# Side-chain replacements in a nanobody against a bacterial methyl-accepting chemotaxis protein

Target sequence: MSQTSVGLTADQVVSALGLPAAAMVNQRVPKKLLLENGAPTAADRKLIQDHIEAVTWVAALKPANVGVPDYQDAQRTYLELAVLSVVLQDLGATDPQSTKVHRIGELLHRAIPYPVLLVLQDGDRLFMSLCHIRWAQKETDKTVLDGEHLFAMLAPDAFRSAFLAALALNQQPRADLFALYQGWMDTVSAWQAAAVSGRFALSESPAQATERRAALHRCRELDAQIASLRSAASKEKQVARQVAVNLEIKALLADRQRIAANV

Starting nanobody: EVQLVESGGGLVQPGGSLRLSCAASGRTLDKYDMGWFRQAPGQEREFVALIDWFIGSADYSDSAKGRFTISRDNAKNTVYLQMNSLKPEDTGVYFCAAIDIYRGGKKYWGQGTQVTVSS

This is the structural model for those sequences.
């Protein structure tokens, strides 16, 4: 049995971060606190109540314990970063597209007023979720998500060792807490890019990382369009219409190939 | 605006203990990160302890670890610093700070309370 057939576990990801002992918290987060701060609808409350088994606040990275300055600009203040481990329940077959896991991640990022690296476990499925935050413009005691919600399922592949090594705290930018958090986001993006490009490589600059994320997003949009057209083609009984749909698929595949070269 | 008043300072012998209190008015503390800072004569104000509002995670300077404990009681709108095993180098004015993470990290300071550790 090959090591490459075994997926990553939450413990392996957390261990790979190489967090200093001084940053460790390891406290359970009460569901009540999450419901009070991050469940805007009845459906959202139900997701948290029914599908979160446990949330553990693994670590709080603060300037004093990691030697990385806090960060402030016109839209946010990063006084600490949080690492949370989430154990999910009763999802699996009822959430095959991971839509509920994605929403749970979003709700947790909204509920917690610090940037969070989430590691979510649902049986054999492992996810990472990151999103920058800013303070709300109209509410005085609320943060909102700012920009891309980076959400990745960590499937088994050949890049496991390189990815785990790149996650380490000491491999991240250390100019400030924003740069550090962005470094983690860029590492996870490189993992997602590896599924498209066939190689795991970190971006050489912030500009290159931004271009990579845009290319990944476009590839995903094209993949969704192609999947929809293939379903339509398989159901089409008129030969002329079937040919037209297949020609459109061919054009989208060519576009996808060109864009994937930039991932 | 939040207003902070420290109390509990005083003169104590080395090895002694003090409990500082920081009472707030004007606004509740329940969504502020809270901290204690100190300033010795001729020195810059230095970090002592911080407690976040969400999970209550506490962090300490190297000199405070193992001897000082920050805590908060939101029902009393008060933050505490329990200082044990005091040393002469702990002497200084201790300031409470409320940090508004929702308004650019704006800090609200108290007026300070004097702690003197002397034989």
């Amino acid at each position: 049995m090959s090591q490459t057939s075994v997926g990553l576990t939450a413990d392996q990801v957390v261990s790979a971060l190489g967090l200093p002992a001084a940053a460790m918290v390891n406290q359970r987060v009460p569901k009540k606190l999450l419901l009070e701060n991050g469940a805007p609808t009845a459906a959202d409350r139900k997701l948290i109540q029914d599908h979160i088994e446990a949330v553990t606040w693994v670590a709080a990275l603060k300037p004093a314990n990691v030697g990385v300055p806090d960060y402030q600009d016109a839209q946010r203040t990063y006084l600490e970063l949080a690492v949370l481990s989430v154990v999910l329940q009763d999802l699996g077959a009822t959430d095959p597209q991971s839509t509920k896991v994605h929403r749970i991640g979003e709700l947790l990022h909204r509920a917690i007023p610090y940037p969070v690296l989430l590691v979510l476990q649902d049986g054999d499925r492992l996810f990472m979720s990151l999103c920058h935050i800013r303070w709300a413009q109209k509410e005085t005691d609320k943060t909102v998500l700012d920009g891309e919600h980076l959400f990745a399922m960590l499937a088994p592949d050949a890049f496991r060792s390189a990815f785990l090594a790149a996650l380490a705290l000491n491999q991240q930018p250390r100019a400030d807490l924003f740069a550090l958090y962005q470094g983690w986001m860029d590492t996870v993006s490189a993992w997602q890019a590896a599924a498209v490009s066939g190689r795991f490589a970190l971006s050489e600059s912030p500009a290159q990382a931004t271009e990579r994320r845009a290319a990944l997003h476009r590839c995903r949009e094209l993949d969704a369009q192609i999947a929809s057209l293939r379903s339509a083609a398989s159901k089409e009984k008129q030969v002329a219409r079937q040919v037209a749909v297949n020609l459109e698929i061919k054009a989208l595949l060519a576009d996808r190939q060109r864009i994937a070269a930039n991932v | 605006e939040v207003q902070l008043v420290e109390s509990g300072g005083g003169l104590v012998q080395p090895g002694g203990s003090l409990r500082l209190s920081c009472a707030a008015s004007g606004r509740t503390l329940d969504k502020y990160d809270m901290g204690w800072f100190r300033q010795a004569p001729g020195q810059e104000r230095e970090f002592v302890a911080l407690i976040d509002w969400f999970i209550g995670s506490a962090d300490y300077s190297d000199s405070a670890k193992g001897r000082f404990t920050i805590s908060r009681d939101n029902a009393k709108n008060t933050v505490y610093l329990q200082m044990n095993s005091l040393k002469p180098e702990d002497t200084g004015v201790y300031f409470c700070a409320a940090i508004d993470i929702y308004r650019g990290g704006k800090k609200y300071w108290g007026q300070g309370t004097q702690v003197t550790v002397s034989s």

The site on this methyl-accepting chemotaxis protein combined a hydrophobic patch (V29, L33, W57, I112, P113) with Y114 and the charged residues K62, E80, D141 and K142. At the start, the binder's CDR2 covered the patch and reached K62, CDR3 lay against L79, P113 and the stretch from T140 to T143, and K31 in CDR1 formed a salt bridge with target D141.

Residues were numbered sequentially along each chain, without an antibody numbering scheme, and every replacement was in the binder. All structures and changes in binding were computed predictions, unconfirmed by measurement.

## 1. S57Y and Y102F

This design scored above the start and became the running best. In CDR2, S57 had offered a backbone hydrogen bond to target K62; Y57 packed against the target's V25, A60 and K62 and hydrogen-bonded to K62 and E80. In CDR3, F102 kept target P113, D141 and K142 but gave up T140 and T143. The richer contacts at 57 were a plausible cause, although neither replacement was tested alone.

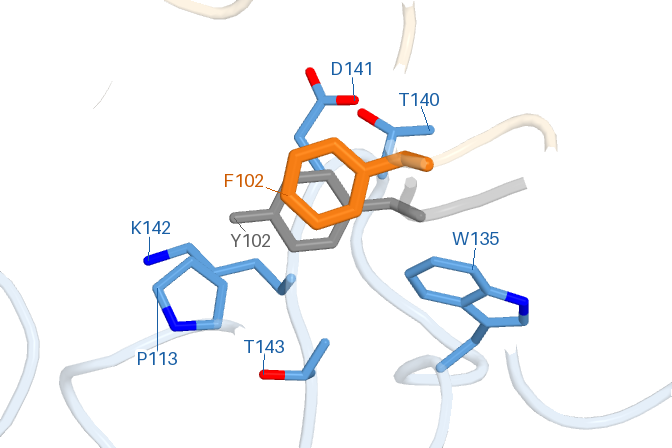
Y102F near target P113, D141 and K142, with the old side chain in gray, the new one in orange and target residues in blue. The close-ups each come from a single predicted structure, whose polar contacts are dashed; some don't hold up in repeat predictions, and the text doesn't count them.

## 2. Y57R

Arginine at this CDR2 position was predicted to impair binding. No reliable placement emerged, so its contacts were unknown. Although arginine could in principle pair with target E80, it would also bring positive charge near K62 and remove the ring that had rested on V25 and A60.

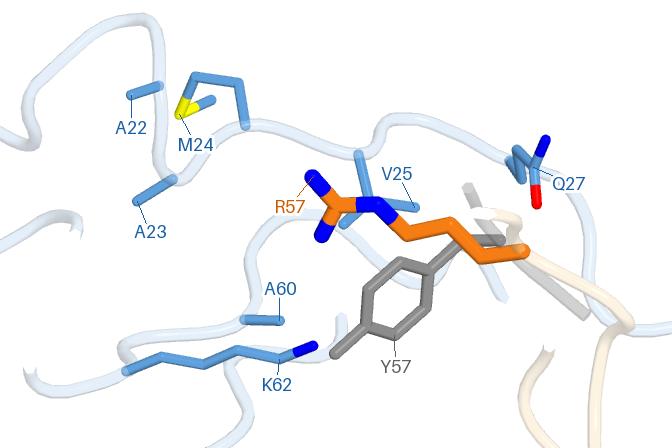
Y57R with target V25, Q27, A60 and K62.

## 3. D52G and F102V

The pair scored far below the running best, and its docking was uncertain. Binder D52, in CDR2, had hydrogen-bonded to target Y114 while sitting close to the like-charged E80. Glycine removed both the charge and the bonding group, and valine shortened the side chain facing target P113. Either change could have been responsible.

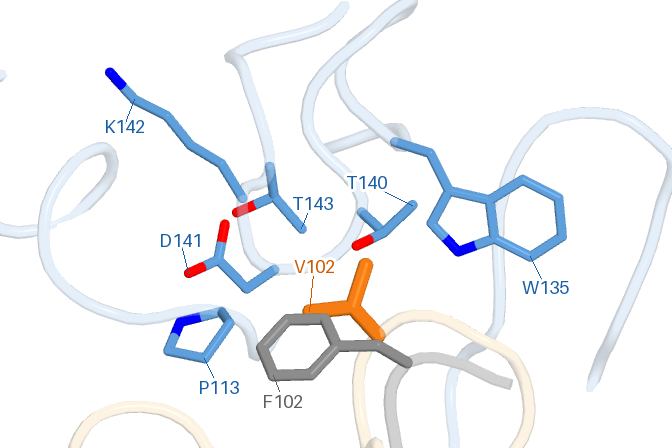
F102V with target P113, W135, D141 and K142.

## 4. L50I and G56A

These CDR2 replacements were far inferior by the score, leaving no dependable model of the complex. Binder L50 had only grazed target K62, and G56 had only grazed Q27, so the contacts did not explain the loss. Added branching at 50 or a methyl group at 56 may have disturbed the loop's shape.

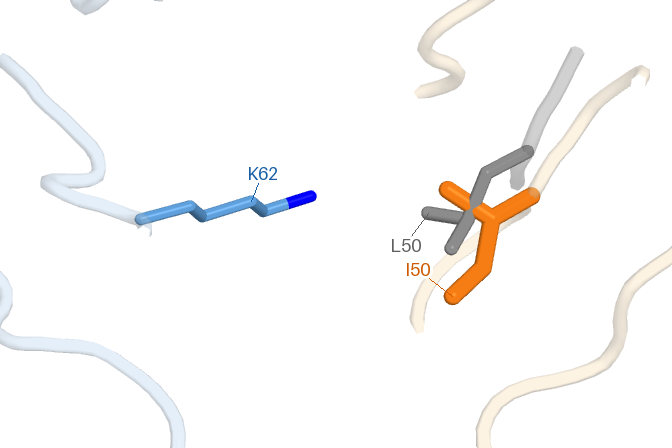
L50I beside target K62.

## 5. F54Y and F102L

Together these were predicted to impair binding severely, and the binder could not be placed with confidence. Its F54, in CDR2, had nestled among target L33, W57, I112 and P113, where a hydroxyl might be costly to bury. Leucine also removed the aromatic face at 102, and the two effects could not be separated.

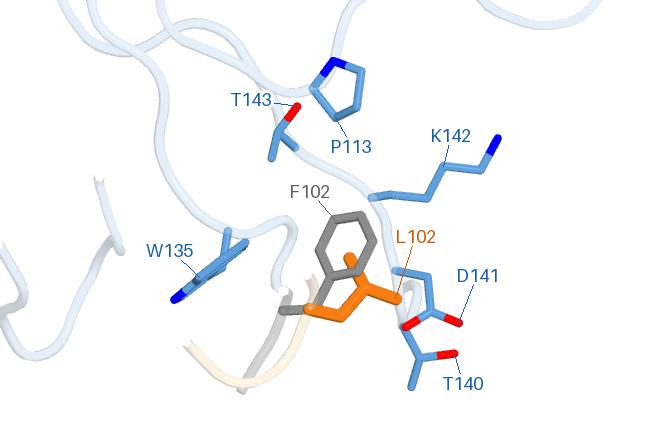
F102L laid onto the earlier design's pose, with target P113, D141 and K142.

## 6. F102P

Proline was inferior to phenylalanine by the score. The binding geometry remained unresolved, but proline would restrict the CDR3 backbone and could hardly reproduce the phenyl ring's reach across target P113, D141 and K142.

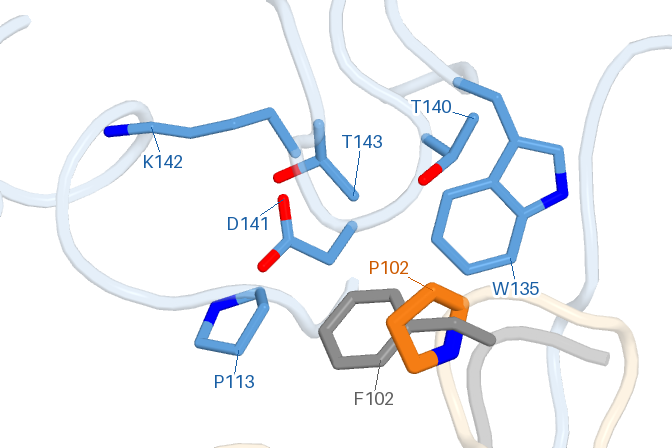
F102P with target P113, D141, K142 and T143.

## 7. Y57H

The histidine design scored below the running best. Binder H57 still touched target V25 and found a hydrogen bond to Q27, but lost tyrosine's contacts with A60, K62 and E80. The bond from binder D52 to target Y114 also disappeared. The smaller ring apparently could not span this part of the site.

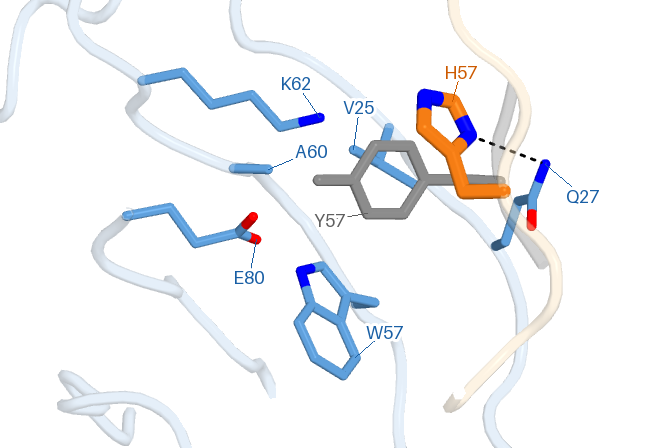
Y57H with target V25, Q27, A60, K62 and E80.

## 8. Y57F

This replacement was predicted to impair binding sharply, and it yielded no trustworthy arrangement of the two chains. Only the hydroxyl had been removed, which suggested that the hydrogen bonds from binder Y57 to target K62 and E80 mattered. A bare phenyl ring would offer those charged groups no polar partner.

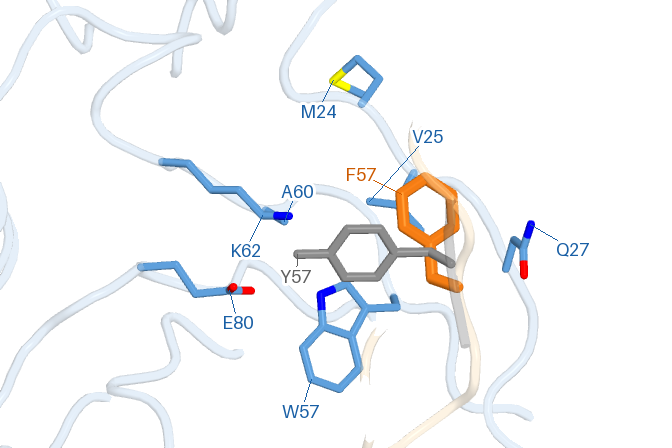
Y57F with target V25, A60, K62 and E80.

## 9. I101T

Threonine at this CDR3 position was superior by the score, and the design became the running best. Binder I101 had packed against target L79 and Y114, whereas T101 kept only L79. Binder F54 now reached Y114, while F102 lost P113. The smaller, more polar residue may have let CDR2 settle against Y114, though the contacts alone did not clearly explain the gain.

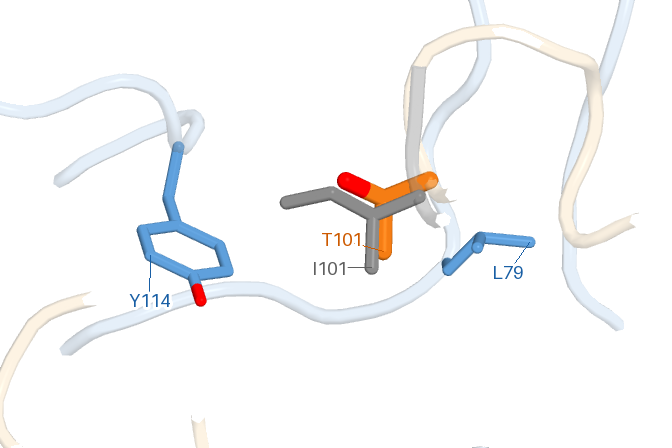
I101T with target L79 and Y114.

## 10. D52N

The amide was predicted to improve binding greatly and was carried forward into the running best. Binder N52 preserved the hydrogen bond to target Y114 without placing a negative charge beside E80, and neighbouring binder W53 gained its own bond to Y114. Relief of repulsion with shape and hydrogen bonding retained was the likely reason. Glycine in design 3 had removed the charge too, but could not supply that side-chain bond.

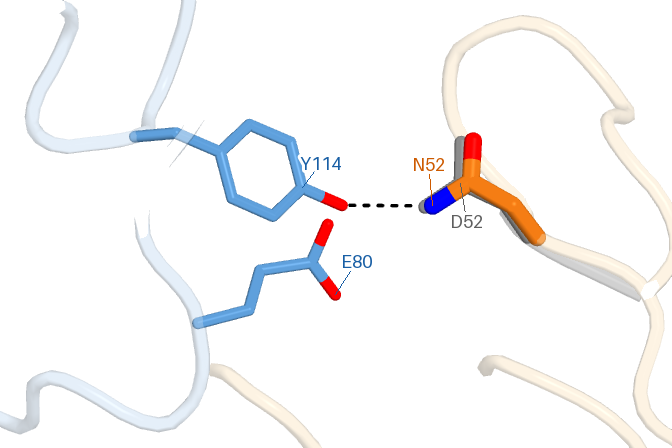
D52N with target E80 and Y114.

## 11. L50D and I55M

This CDR2 pair scored below the running best. Binder D50, like leucine, made only glancing contact with target K62 and formed no salt bridge. M55 covered target V29 and W57, as isoleucine had. Binder Y57 gained packing on target W57 but lost its hold on K62, which may have outweighed new contacts from F102 to target W135 and T143. Neither replacement could be blamed individually.

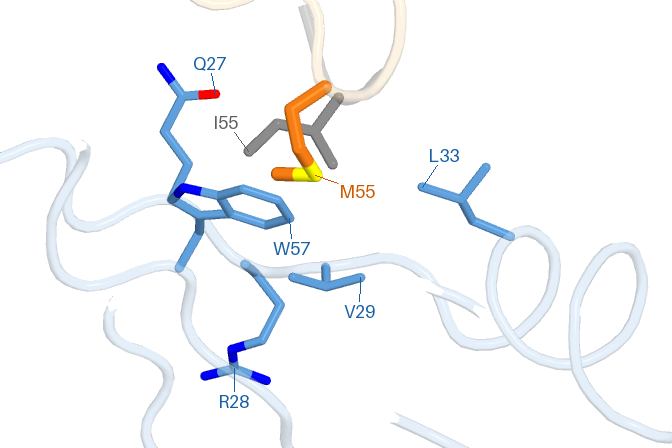
I55M with target V29, L33 and W57.

## 12. F102V

On its own, valine was inferior to the running best by the score. Binder V102 stayed against target D141 and K142 but no longer met P113, a contact F102 had regained by this stage. New hydrogen bonds involving the backbone linked CDR3 to target W135, A136, E139 and T77. They apparently did not make up for the missing ring.

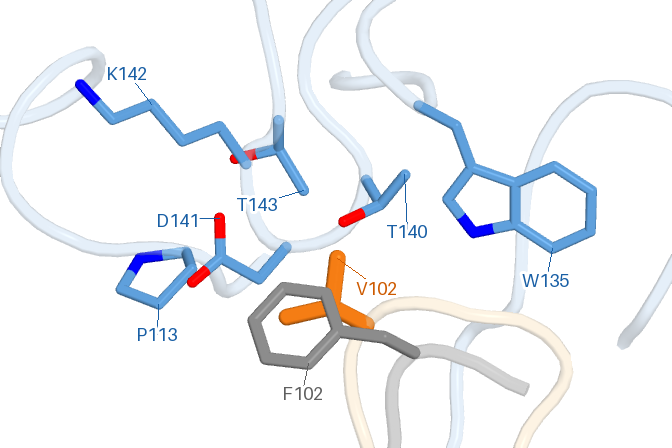
F102V with target P113, W135, D141 and K142.

## 13. F102G

Removing the side chain was predicted to impair binding heavily. Binder G102 merely brushed target W135, the packing on P113, D141 and K142 vanished, and binder T101 came away from target L79. Compared with valine, this suggested that bulk at 102 both covered the target and steadied CDR3.

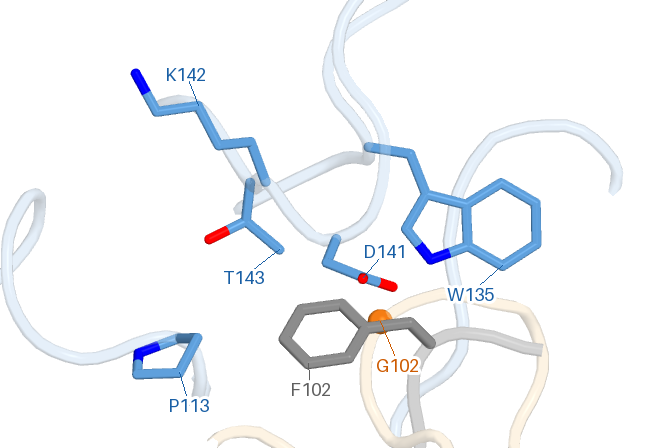
F102G with target P113, W135, D141 and K142.

## 14. W53Y and Y57V

The design fell far below the running best by the score, with no credible bound orientation. Binder W53 had packed on target P113 and hydrogen-bonded to Y114, and tyrosine changed both its ring size and its donor position. Valine at 57 lacked the reach and hydroxyl to bond with target K62 and E80. That fitted the earlier losses at 57, but left the effect of W53Y unknown.

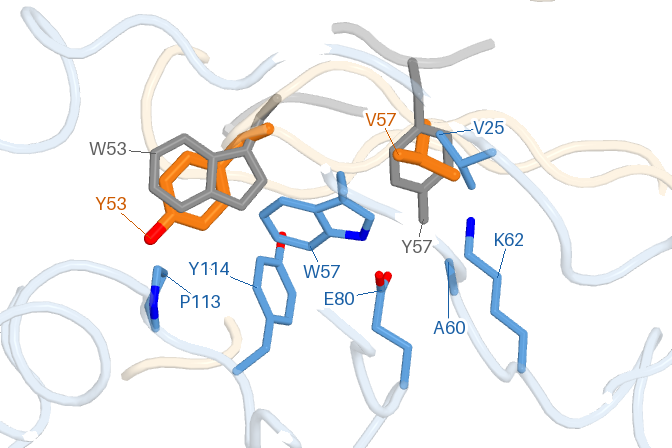
W53Y and Y57V with target V25, K62, E80, P113 and Y114.

## 15. F54M

Methionine scored below phenylalanine. Binder M54 retained target L33, W57, I112 and P113 but missed Y114. Elsewhere, binder Y57 gained packing on target W57 but lost its bond to K62, and binder T101 left target L79. A flexible chain seemed to fill the hydrophobic patch without positioning the loops as well as the phenyl ring had.

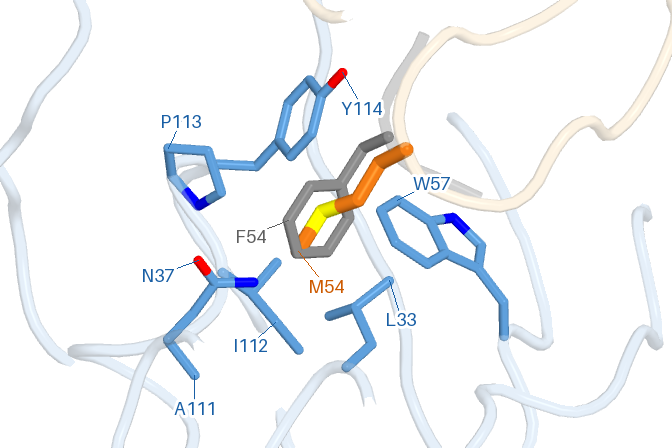
F54M with target L33, W57, I112, P113 and Y114.

## 16. T101I and F102Y

Restoring these starting CDR3 residues was predicted to impair binding. Binder I101 packed on target P113 instead of L79, Y102 kept the same partners as phenylalanine, and F54 lost target Y114. This echoed design 9, where threonine alone had been favored and F54 had gained that contact. The hydroxyl's separate effect at 102 remained undetermined.

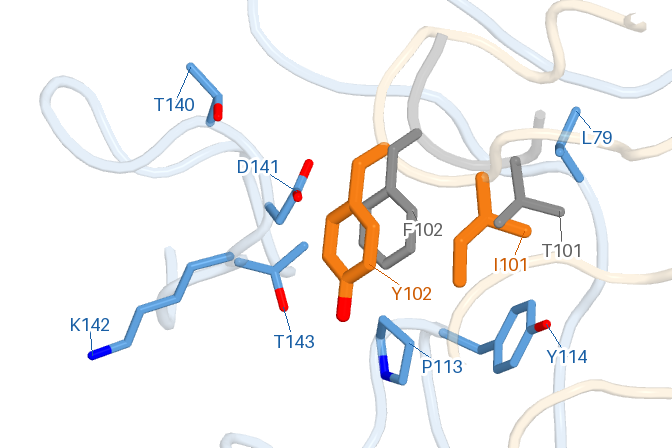
T101I and F102Y with target L79, P113, Y114, D141 and K142.

## 17. D33P and F54W

This combination was far inferior by the score. In CDR1, proline removed a negative charge near target E80 but scarcely reached Y114. Binder W54 spread onto target V29, L34, N37 and A111 while losing Y114, and binder Y57 lost its bond to target K62. Broader contact thus brought no net benefit. The indole may have displaced CDR2, or proline may have strained CDR1.

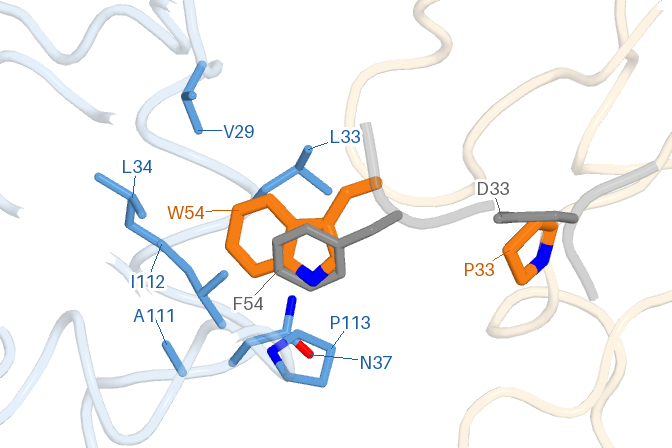
D33P and F54W with target V29, L33, L34, N37, I112 and P113.

## The resulting design

The best design overall was design 10, carrying D52N, S57Y, I101T and Y102F. It scored far above the start, and its interface was predicted with confidence.

Final sequence: EVQLVESGGGLVQPGGSLRLSCAASGRTLDKYDMGWFRQAPGQEREFVALINWFIGYADYSDSAKGRFTISRDNAKNTVYLQMNSLKPEDTGVYFCAAIDTFRGGKKYWGQGTQVTVSS

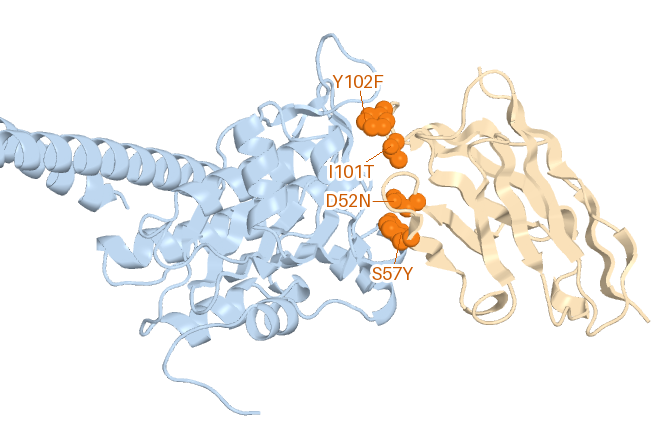
The whole final complex, with the target in pale blue, the binder in pale orange and side chains that differ from the start as orange spheres.

## What the predictions favored

In CDR2, the predictions favored a hydrophobic core with well-placed polar groups around it. Binder F54 and I55 covered the patch around target W57, while W53 rested on target P113. Neutral N52 bonded to target Y114 without repelling E80. At binder position 57, tyrosine supplied both a ring for target V25 and A60 and a hydroxyl for K62 and E80.

In CDR3, they favored a small threonine at 101 against target L79 and an aromatic ring at 102 across P113, D141 and K142. Binder R103 formed a salt bridge with target D141 in the final model, though it was never varied.

The changes to avoid were negative charge at 52, loss of the tyrosine ring or hydroxyl at 57, methionine at 54, isoleucine at 101, and valine, proline or glycine at 102. Other replacements at 33, 50, 52, 53, 54, 55 and 56 lost only in pairs, so the evidence against each was weaker. Extra contacts were not enough in designs that gave up the bond to target K62 or the packing on P113 and Y114.